The target is the chromosome partitioning protein ParB from an Anaerolineales bacterium.

Target sequence: MQTFTNTTDGIKRIWDVEKLWEIAGQLPIKDVPLESISNLDEVSWFGAAPDENPTCRRVADHAKRIYEANFDHPVILSSAGWVMDGMHRVCKAYLLGWSTIKAVQFNLDPEPNEIIYSQE

Starting nanobody, numbered sequentially along its chain: QVQLQESGGGLVQAGGSLRLSCAASGSVKRMGRAGWYRQAPGKQRELLASILLTGVTDYADSVKDRFTISRDNAKNTVYLQINSLKPEDTAVYYCNSLLPLGQGRVDNYWGQGTQVTVSS

A model of the two together, with the target as the first chain:
């Protein structure tokens, strides 16, 4: 099952992407400038943990997903403007030289489907 | 360091207009959801209008015919045009925005407020 995950202050919040789409399907679709999507300049998919390192295989796997991405669905943005779904589409639009991409944005973010507290 | 700075308040006669501005500065590339609030003496702070990165807006019923929120994403600035002002619009006006801080972090920032005083 596809998920979107955010970890801040030791709290891991997990959304089911299929459930995000159930809500997002009613939101108005707009053209959003790629320069406004800060995720392009942030670390995503990778991290410092051994299973998150940007090995050549993992980079190639993401490159394949970018190459195969299609624009049939808008990007889903959180209320803060973070990409909750469609980061490979954003990367593809960037590579194609597009100035905008179609997106929807939550005014109020849906509650996480799961919350994991990793610290005491 | 990110700061929100309101401007454009002041003294105005009933029936007049003001344009309030809220500019974000610092290393953050853009504001996410932004909004304008006001607080009159002895009253709770109330939401007047909000605007998403997509340009989608929402207004409180009390002001929707007289107030217009807009944004300029290139300048990291949000505006509130306030028309047909009445003495009951006298309040401190605050801007607020959700700011993505990297690594999936989001913080909620408030400006210092700008006084609007409407004389009869």
């Amino acid at each position: 099952m596809q998920t979107f995950t955010n970890t801040t202050d030791g709290i891991k919040r997990i959304w089911d992407v299929e459930k995000l789409w159930e809500i997002a399907g009613q939101l108005p679709i707009k053209d959003v400038p790629l320069e406004s999507i800060s995720n392009l300049d942030e670390v995503s998919w990778f991290g410092a943990a051994p299973d998150e390192n940007p090995t050549c295989r993992r980079v190639a796997d993401h490159a394949k997903r970018i190459y195969e991405a299609n624009f049939d669905h808008p990007v889903i943005l959180s209320s803060a403007g973070w990409v909750m779904d469609g980061m490979h589409r954003v990367c593809k639009a960037y590579l194609l030289g597009w100035s905008t991409i179609k997106a929807v944005q939550f005014n109020l973010d849906p509650e996480p489907n799961e919350i994991i507290y990793s610290q005491e | 360091q990110v700061q929100l700075q309101e401007s454009g308040g002041g003294l105005v006669q009933a029936g007049g207009s003001l344009r309030l501005s809220c500019a974000a500065s610092g290393s953050v590339k853009r504001m996410g959801r932004a909004g304008w609030y006001r607080q009159a003496p002895g009253k709770q702070r109330e939401l007047l209008a909000s605007i998403l990165l997509t340009g989608v807006t929402d207004y409180a019923d009390s002001v929707k015919d007289r107030f217009t929120i807009s944004r300029d994403n290139a300048k990291n600035t949000v505006y509130l045009q306030i028309n047909s002002l009445k003495p009951e619009d006298t309040a401190v006006y605050y801007c607020n925005s959700l700011l993505p801080l990297g690594q999936g972090r989001v913080d909620n920032y408030w400006g210092q407020g700008t006084q609007v005083t409407v004389s009869s």

Every structure and every change in binding described here is a prediction, not a measurement.

The first mutant carries R33T in the binder's CDR1. The arginine packs against the target's S79 and N107 and hydrogen-bonds to the backbone of both. Judged against the starting design, R33T is predicted to leave binding about the same. Threonine loses N107 but hydrogen-bonds to the target's Q105 and S79 backbone, while contacts elsewhere come and go. These trades seem to cancel, and the starting design remains the incumbent, the best so far.

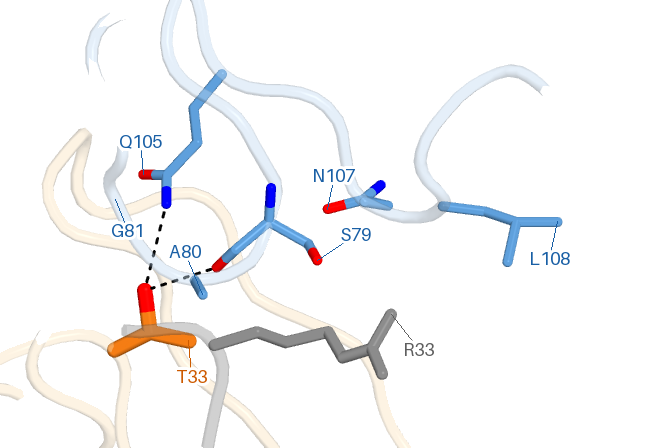
R33T near the target's S79, Q105 and N107, with the old side chain gray, the new one orange and target residues blue. Each close-up shows one of several predicted models, with close polar atoms joined by dashes; the description keeps to bonds found in a majority of the models.

Next come L52I in CDR2 and R105H in CDR3. The leucine rests on the target's Q105 and N107, and the arginine on its T8. The pair is predicted to weaken binding sharply. The mutant has no reliable docked position. Isoleucine branches closer to the backbone and histidine has less reach, so either could spoil the fit.

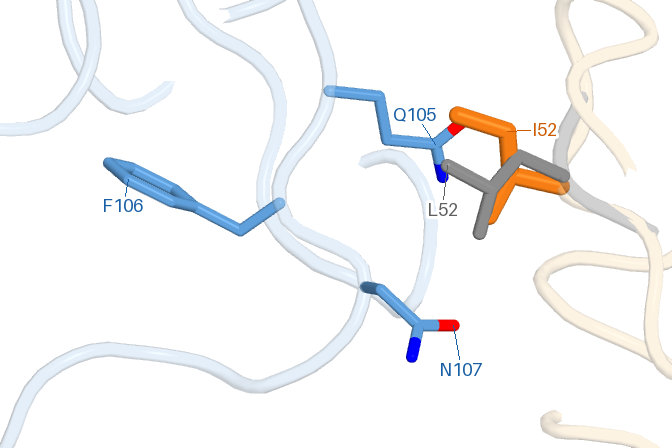
L52I overlaid on the incumbent's pose, near the target's Q105, F106 and N107.

G32A, L98V and G102R arrive together. The binder's G32 grazes the target's S79 and A80, L98 packs on both, and G102 skims E42 and W82. Computed against the incumbent, the outcome is strongly negative for binding. The alanine meets the target's A80 and Q105 backbone, the valine keeps only A80, and the arginine finds no steady partner. The binder also loses backbone hydrogen bonds from R33 to S79 and from G104 to N6, suggesting that its loops have shifted.

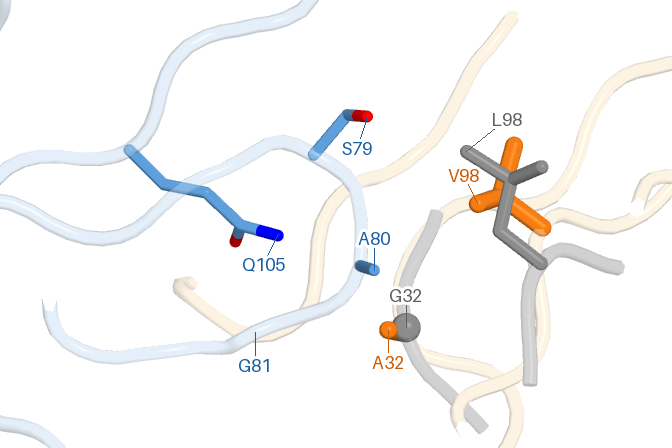
G32A and L98V near the target's S79, A80, G81 and Q105.

Another mutant replaces two binder glycines through G32S and G104R. The first lies beside the target's S79 and A80, and the second makes a backbone hydrogen bond to its N6. Judged against the incumbent, the pair confers greatly diminished predicted binding. No convincing pose emerges. Both mutants with a side chain at binder position 32 have fared badly, hinting at tight space, though neither isolates that edit.

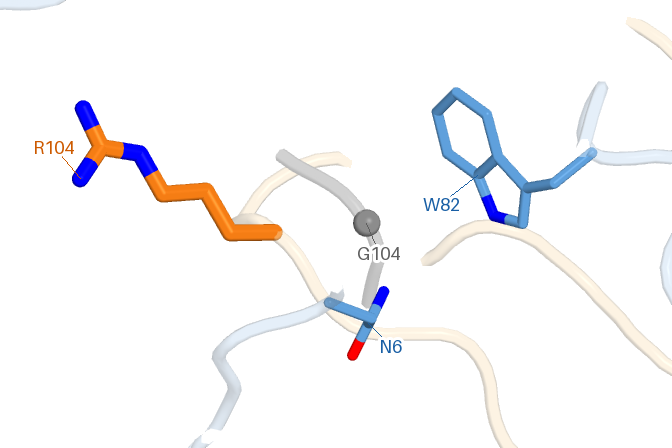
G104R overlaid on the incumbent's pose, near the target's N6 and W82.

Now G102R is tried alone, replacing the CDR3 glycine that brushes the target's E42 and W82. It is predicted to improve binding, and this mutant becomes the incumbent. The arginine only grazes E42, so direct contacts do not explain the gain. A positive charge near that acidic residue may help.

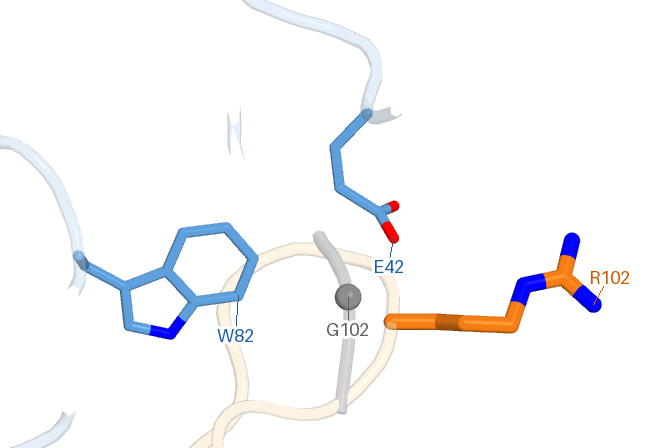
G102R near the target's E42 and W82.

R33K is paired with L53F in CDR2. The binder's R33 bonds to the backbone of the target's S79 and N107, while L53 packs on V32 and S36 and makes a backbone hydrogen bond to Q105. Against the new incumbent, the computed outcome is negative for binding. Lysine keeps the bonds and adds contact with S79 and N107, and phenylalanine keeps leucine's partners. The binder's T54 slips off the target's V32, perhaps nudged by the ring, but the contacts offer no clear explanation.

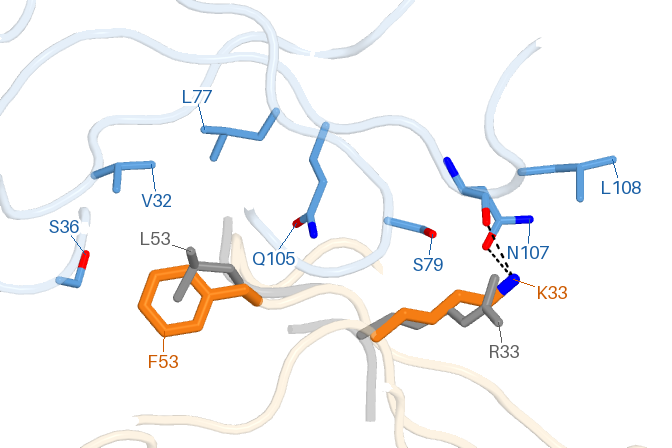
R33K and L53F near the target's V32, S36, S79, Q105 and N107.

R33T returns, this time with T54I. The binder's R33 holds the target's S79 and N107, and T54 sits on its K30 and V32 with a backbone hydrogen bond to Q105. Relative to the incumbent, the combination is expected to confer much weaker binding. Isoleucine extends the packing to the target's V104 and Q105, but position 33 lets go of N107, the binder's L53 leaves V32 and S36, and its G104 loses the bond to N6. One better-packed residue apparently cannot offset losses across the interface.

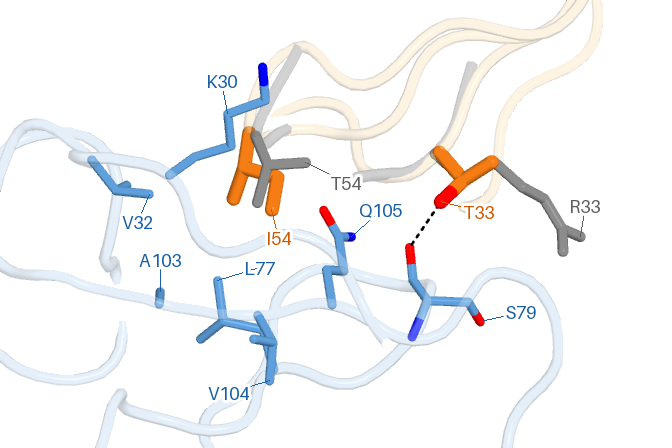
T54I and R33T near the target's K30, V32, S79, V104 and Q105.

G32S, L52Y and P100H change all three binding loops. The glycine borders the target's S79 to G81, the leucine lies on its Q105 and N107, and the proline rests on its W82. The trio is predicted to weaken binding severely. The complex has no dependable arrangement. Each replacement is bigger and more polar, and losing proline also relaxes CDR3, so there are several possible causes.

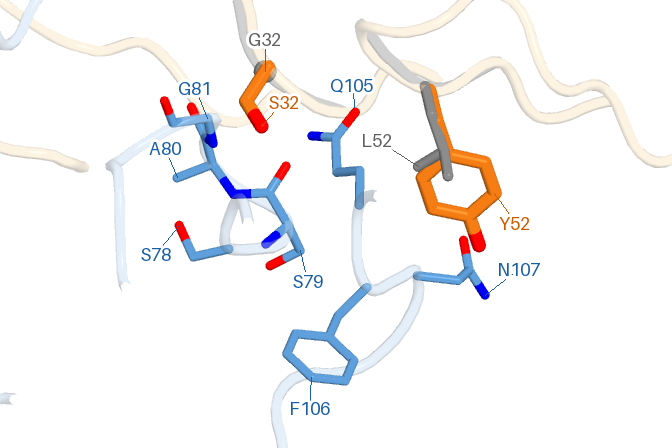
L52Y and G32S overlaid on the incumbent's pose, near the target's S79, A80, Q105 and N107.

The next mutant combines R33L, L101R and G104R. R33 bonds to the target's S79 and N107, L101 lightly touches its W82, and G104 bonds to its N6. The computed result is far below the incumbent for binding. No pose can be trusted. Leucine's side chain cannot hydrogen-bond, and two more arginines beside the binder's R102 and R105 may concentrate too much charge in CDR3.

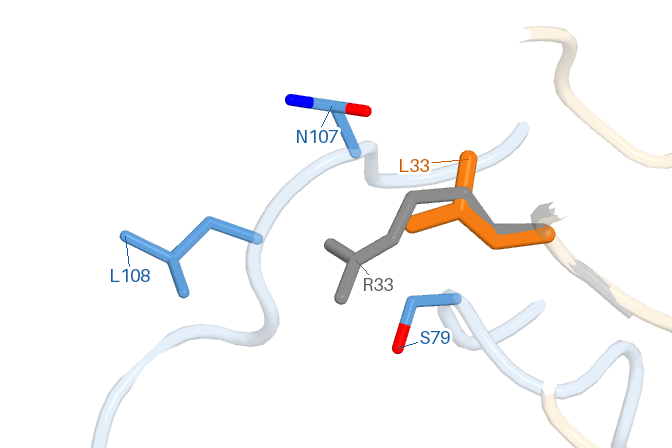
R33L overlaid on the incumbent's pose, near the target's S79, N107 and L108.

V56T and R105S both introduce small hydroxyl side chains. The binder's V56 packs on the target's P28 and K30, and in this incumbent R105 forms a salt bridge with the target's D9. By comparison, the pair confers much poorer predicted binding. Its placement on the target is uncertain. Serine cannot make the salt bridge, and threonine adds polarity to a greasy contact, so both are plausible costs.

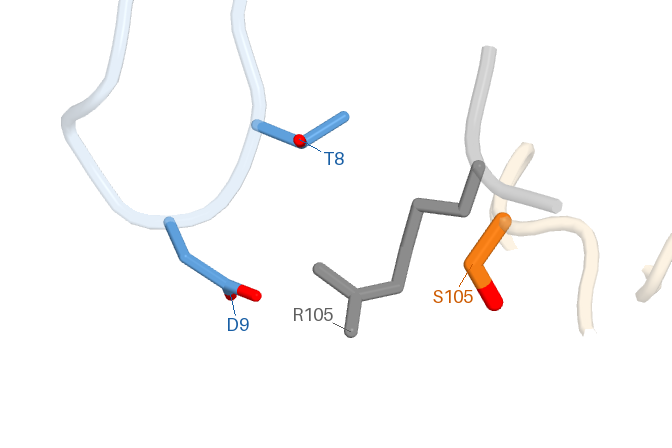
R105S overlaid on the incumbent's pose, near the target's T8 and D9.

R33K, L98R and R105T follow. The original residues bond to the target's S79 and N107, pack on its S79 and A80, and pair with its D9, respectively. These edits are predicted to weaken binding greatly. There is no credible pose to inspect. Likely liabilities are the missing salt bridge and a long, charged side chain where leucine sat against small target residues.

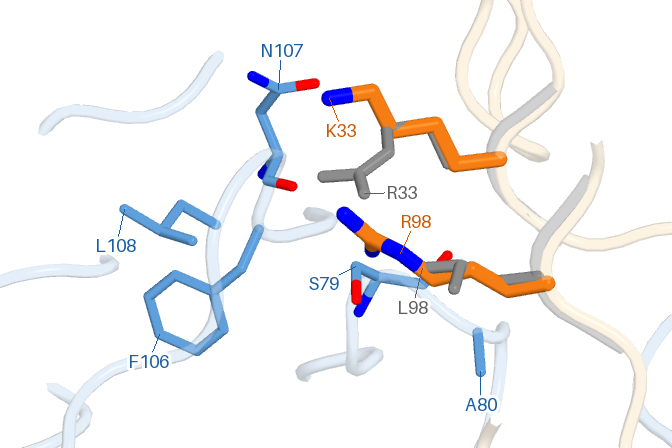
R33K and L98R overlaid on the incumbent's pose, near the target's S79, A80 and N107.

R30N and Q103G each shorten a side chain. In CDR1, R30 packs on the target's E35 and S36 and bonds to the E35 backbone. In CDR3, Q103 skims the target's T7, T8 and E42. Computed against the incumbent, the outcome is positive for binding, and both edits carry forward. Asparagine hydrogen-bonds to S38 and the S36 backbone in a target helix. Glycine still makes only glancing contact, but the binder's R105 gains a backbone hydrogen bond to W82. A closer polar fit, a more pliable CDR3, or both could be responsible.

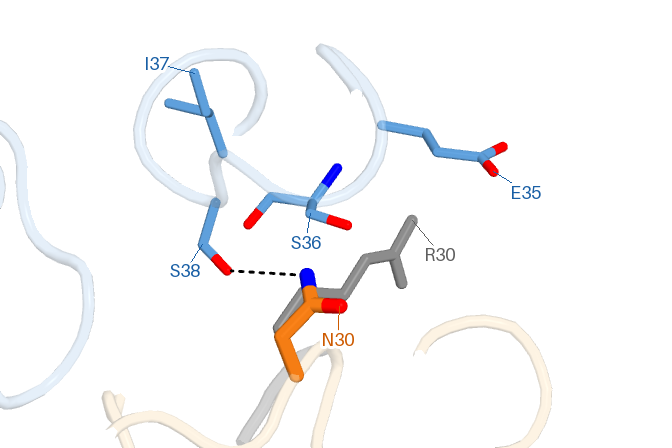
R30N near the target's E35, S36 and S38.

G32S is now tested by itself, at the glycine that lies against the target's S79 to G81 loop. Judged against the updated incumbent, it confers greatly diminished predicted binding. Yet serine hydrogen-bonds to that loop's backbone and to the target's Q105, and packs on A80. Meanwhile the binder's R105 loses its bond to W82. Glycine probably allows a close approach or a backbone shape that alanine and serine disturb, whatever contacts they add.

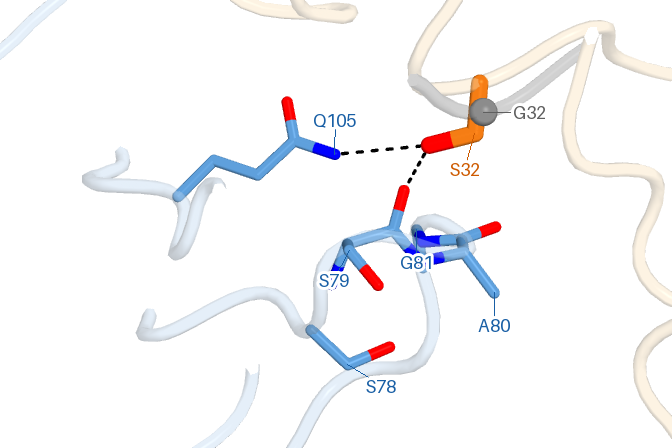
G32S near the target's S79, A80, G81 and Q105.

Then come T54A, L98P and G103T. The binder's T54 contacts the target's K30, V32 and Q105, L98 covers S79 and A80, and G103 passes close to T7, T8 and E42. Together the edits are predicted to weaken binding badly. No well-defined pose results. Alanine offers less packing surface, while proline and threonine both restrict the CDR3 backbone, and their effects cannot be separated.

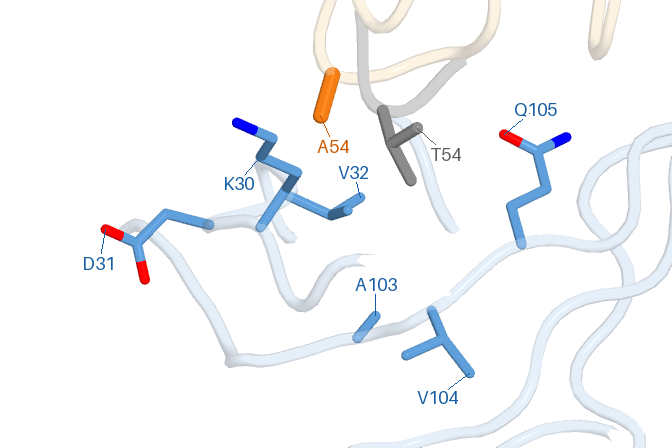
T54A near the target's K30, V32, V104 and Q105.

Another mutant carries R33L, R105I and V106R. R33 engages the target's S79 and N107, R105 holds its D9 and W82, and V106 packs on its A80. For computed binding, the outcome against the incumbent is heavily negative. Again the docking is unreliable. Two hydrogen-bonding arginines become hydrophobic and a small nonpolar contact becomes charged, which probably mismatches the target's chemistry.

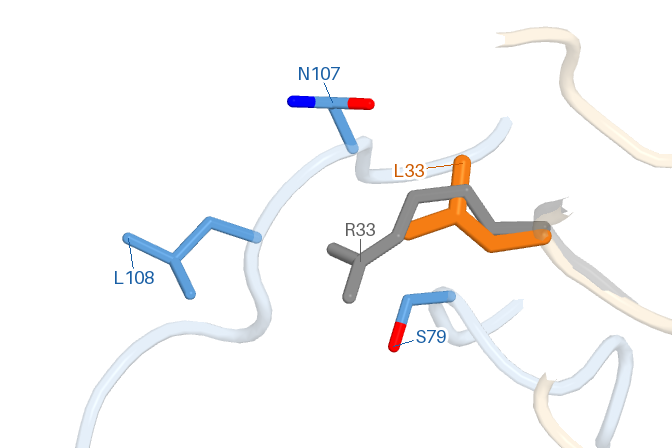
R33L overlaid on the incumbent's pose, near the target's S79, N107 and L108.

T54I reappears with L99I and G104M. The binder's T54 packs on the target's K30 and V32 and bonds to Q105, L99 has no steady target contact, and G104 bonds to N6. Judged against the incumbent, the set is predicted to confer improved binding, and all three edits are kept. The binder's I54 and M104 retain their backbone bonds. I54 spreads onto the target's A103, V104 and Q105, M104 packs on F4, E42 and W82, and I99 still has no steady partner. Added hydrophobic packing is the likely benefit, though no single edit can be credited. T54I did poorly alongside R33T, so its surroundings appear to matter.

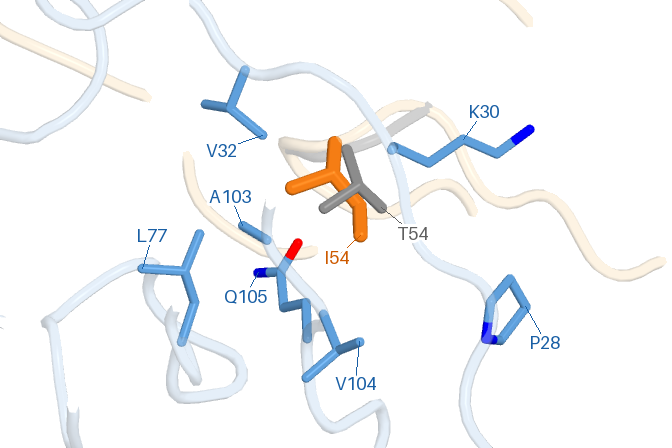
T54I near the target's K30, V32, A103, V104 and Q105.

That mutant is the best overall. It carries R30N, T54I, L99I, G102R, Q103G and G104M, and has a confidently modelled interface and far better predicted binding than the start.

Final sequence: QVQLQESGGGLVQAGGSLRLSCAASGSVKNMGRAGWYRQAPGKQRELLASILLIGVTDYADSVKDRFTISRDNAKNTVYLQINSLKPEDTAVYYCNSLIPLRGMRVDNYWGQGTQVTVSS

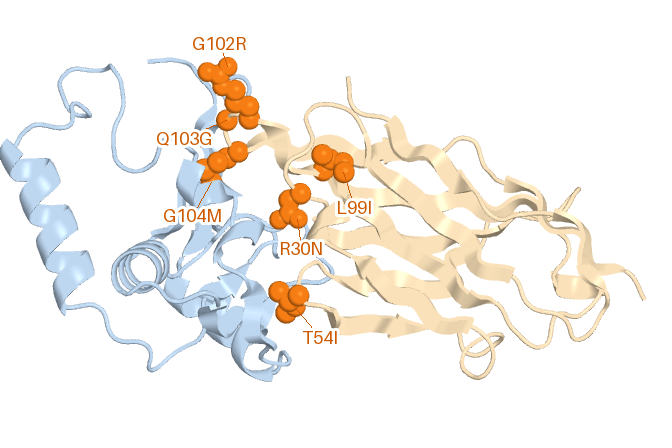
The final complex, with the target pale blue, the binder pale orange and side chains that differ from the start as orange spheres.

The predictions favor a binder that pairs backbone hydrogen bonds with close nonpolar packing. In CDR2, that means leucines at 52 and 53, isoleucine at 54 and valine at 56, covering the target's strands around K30, V32 and Q105. In CDR1, they favor a short polar residue at 30 against the target's S36, glycine at 32, and arginine at 33 to reach S79 and N107, although threonine there was about neutral on its own.

In CDR3, the favored design keeps L98 and V106 on the target's A80 and P100 on its W82. It has arginine at 102 and glycine at 103 near the target's E42, a flexible hydrophobic side chain at 104 against F4 and W82, and arginine at 105 to pair with D9.

The clearest thing to avoid is a side chain at binder position 32. Replacing L52, L98 or R105, or putting arginine at 104, also accompanied large predicted losses every time, though always alongside other edits. Extra contacts at one position are a poor guide when bonds elsewhere give way.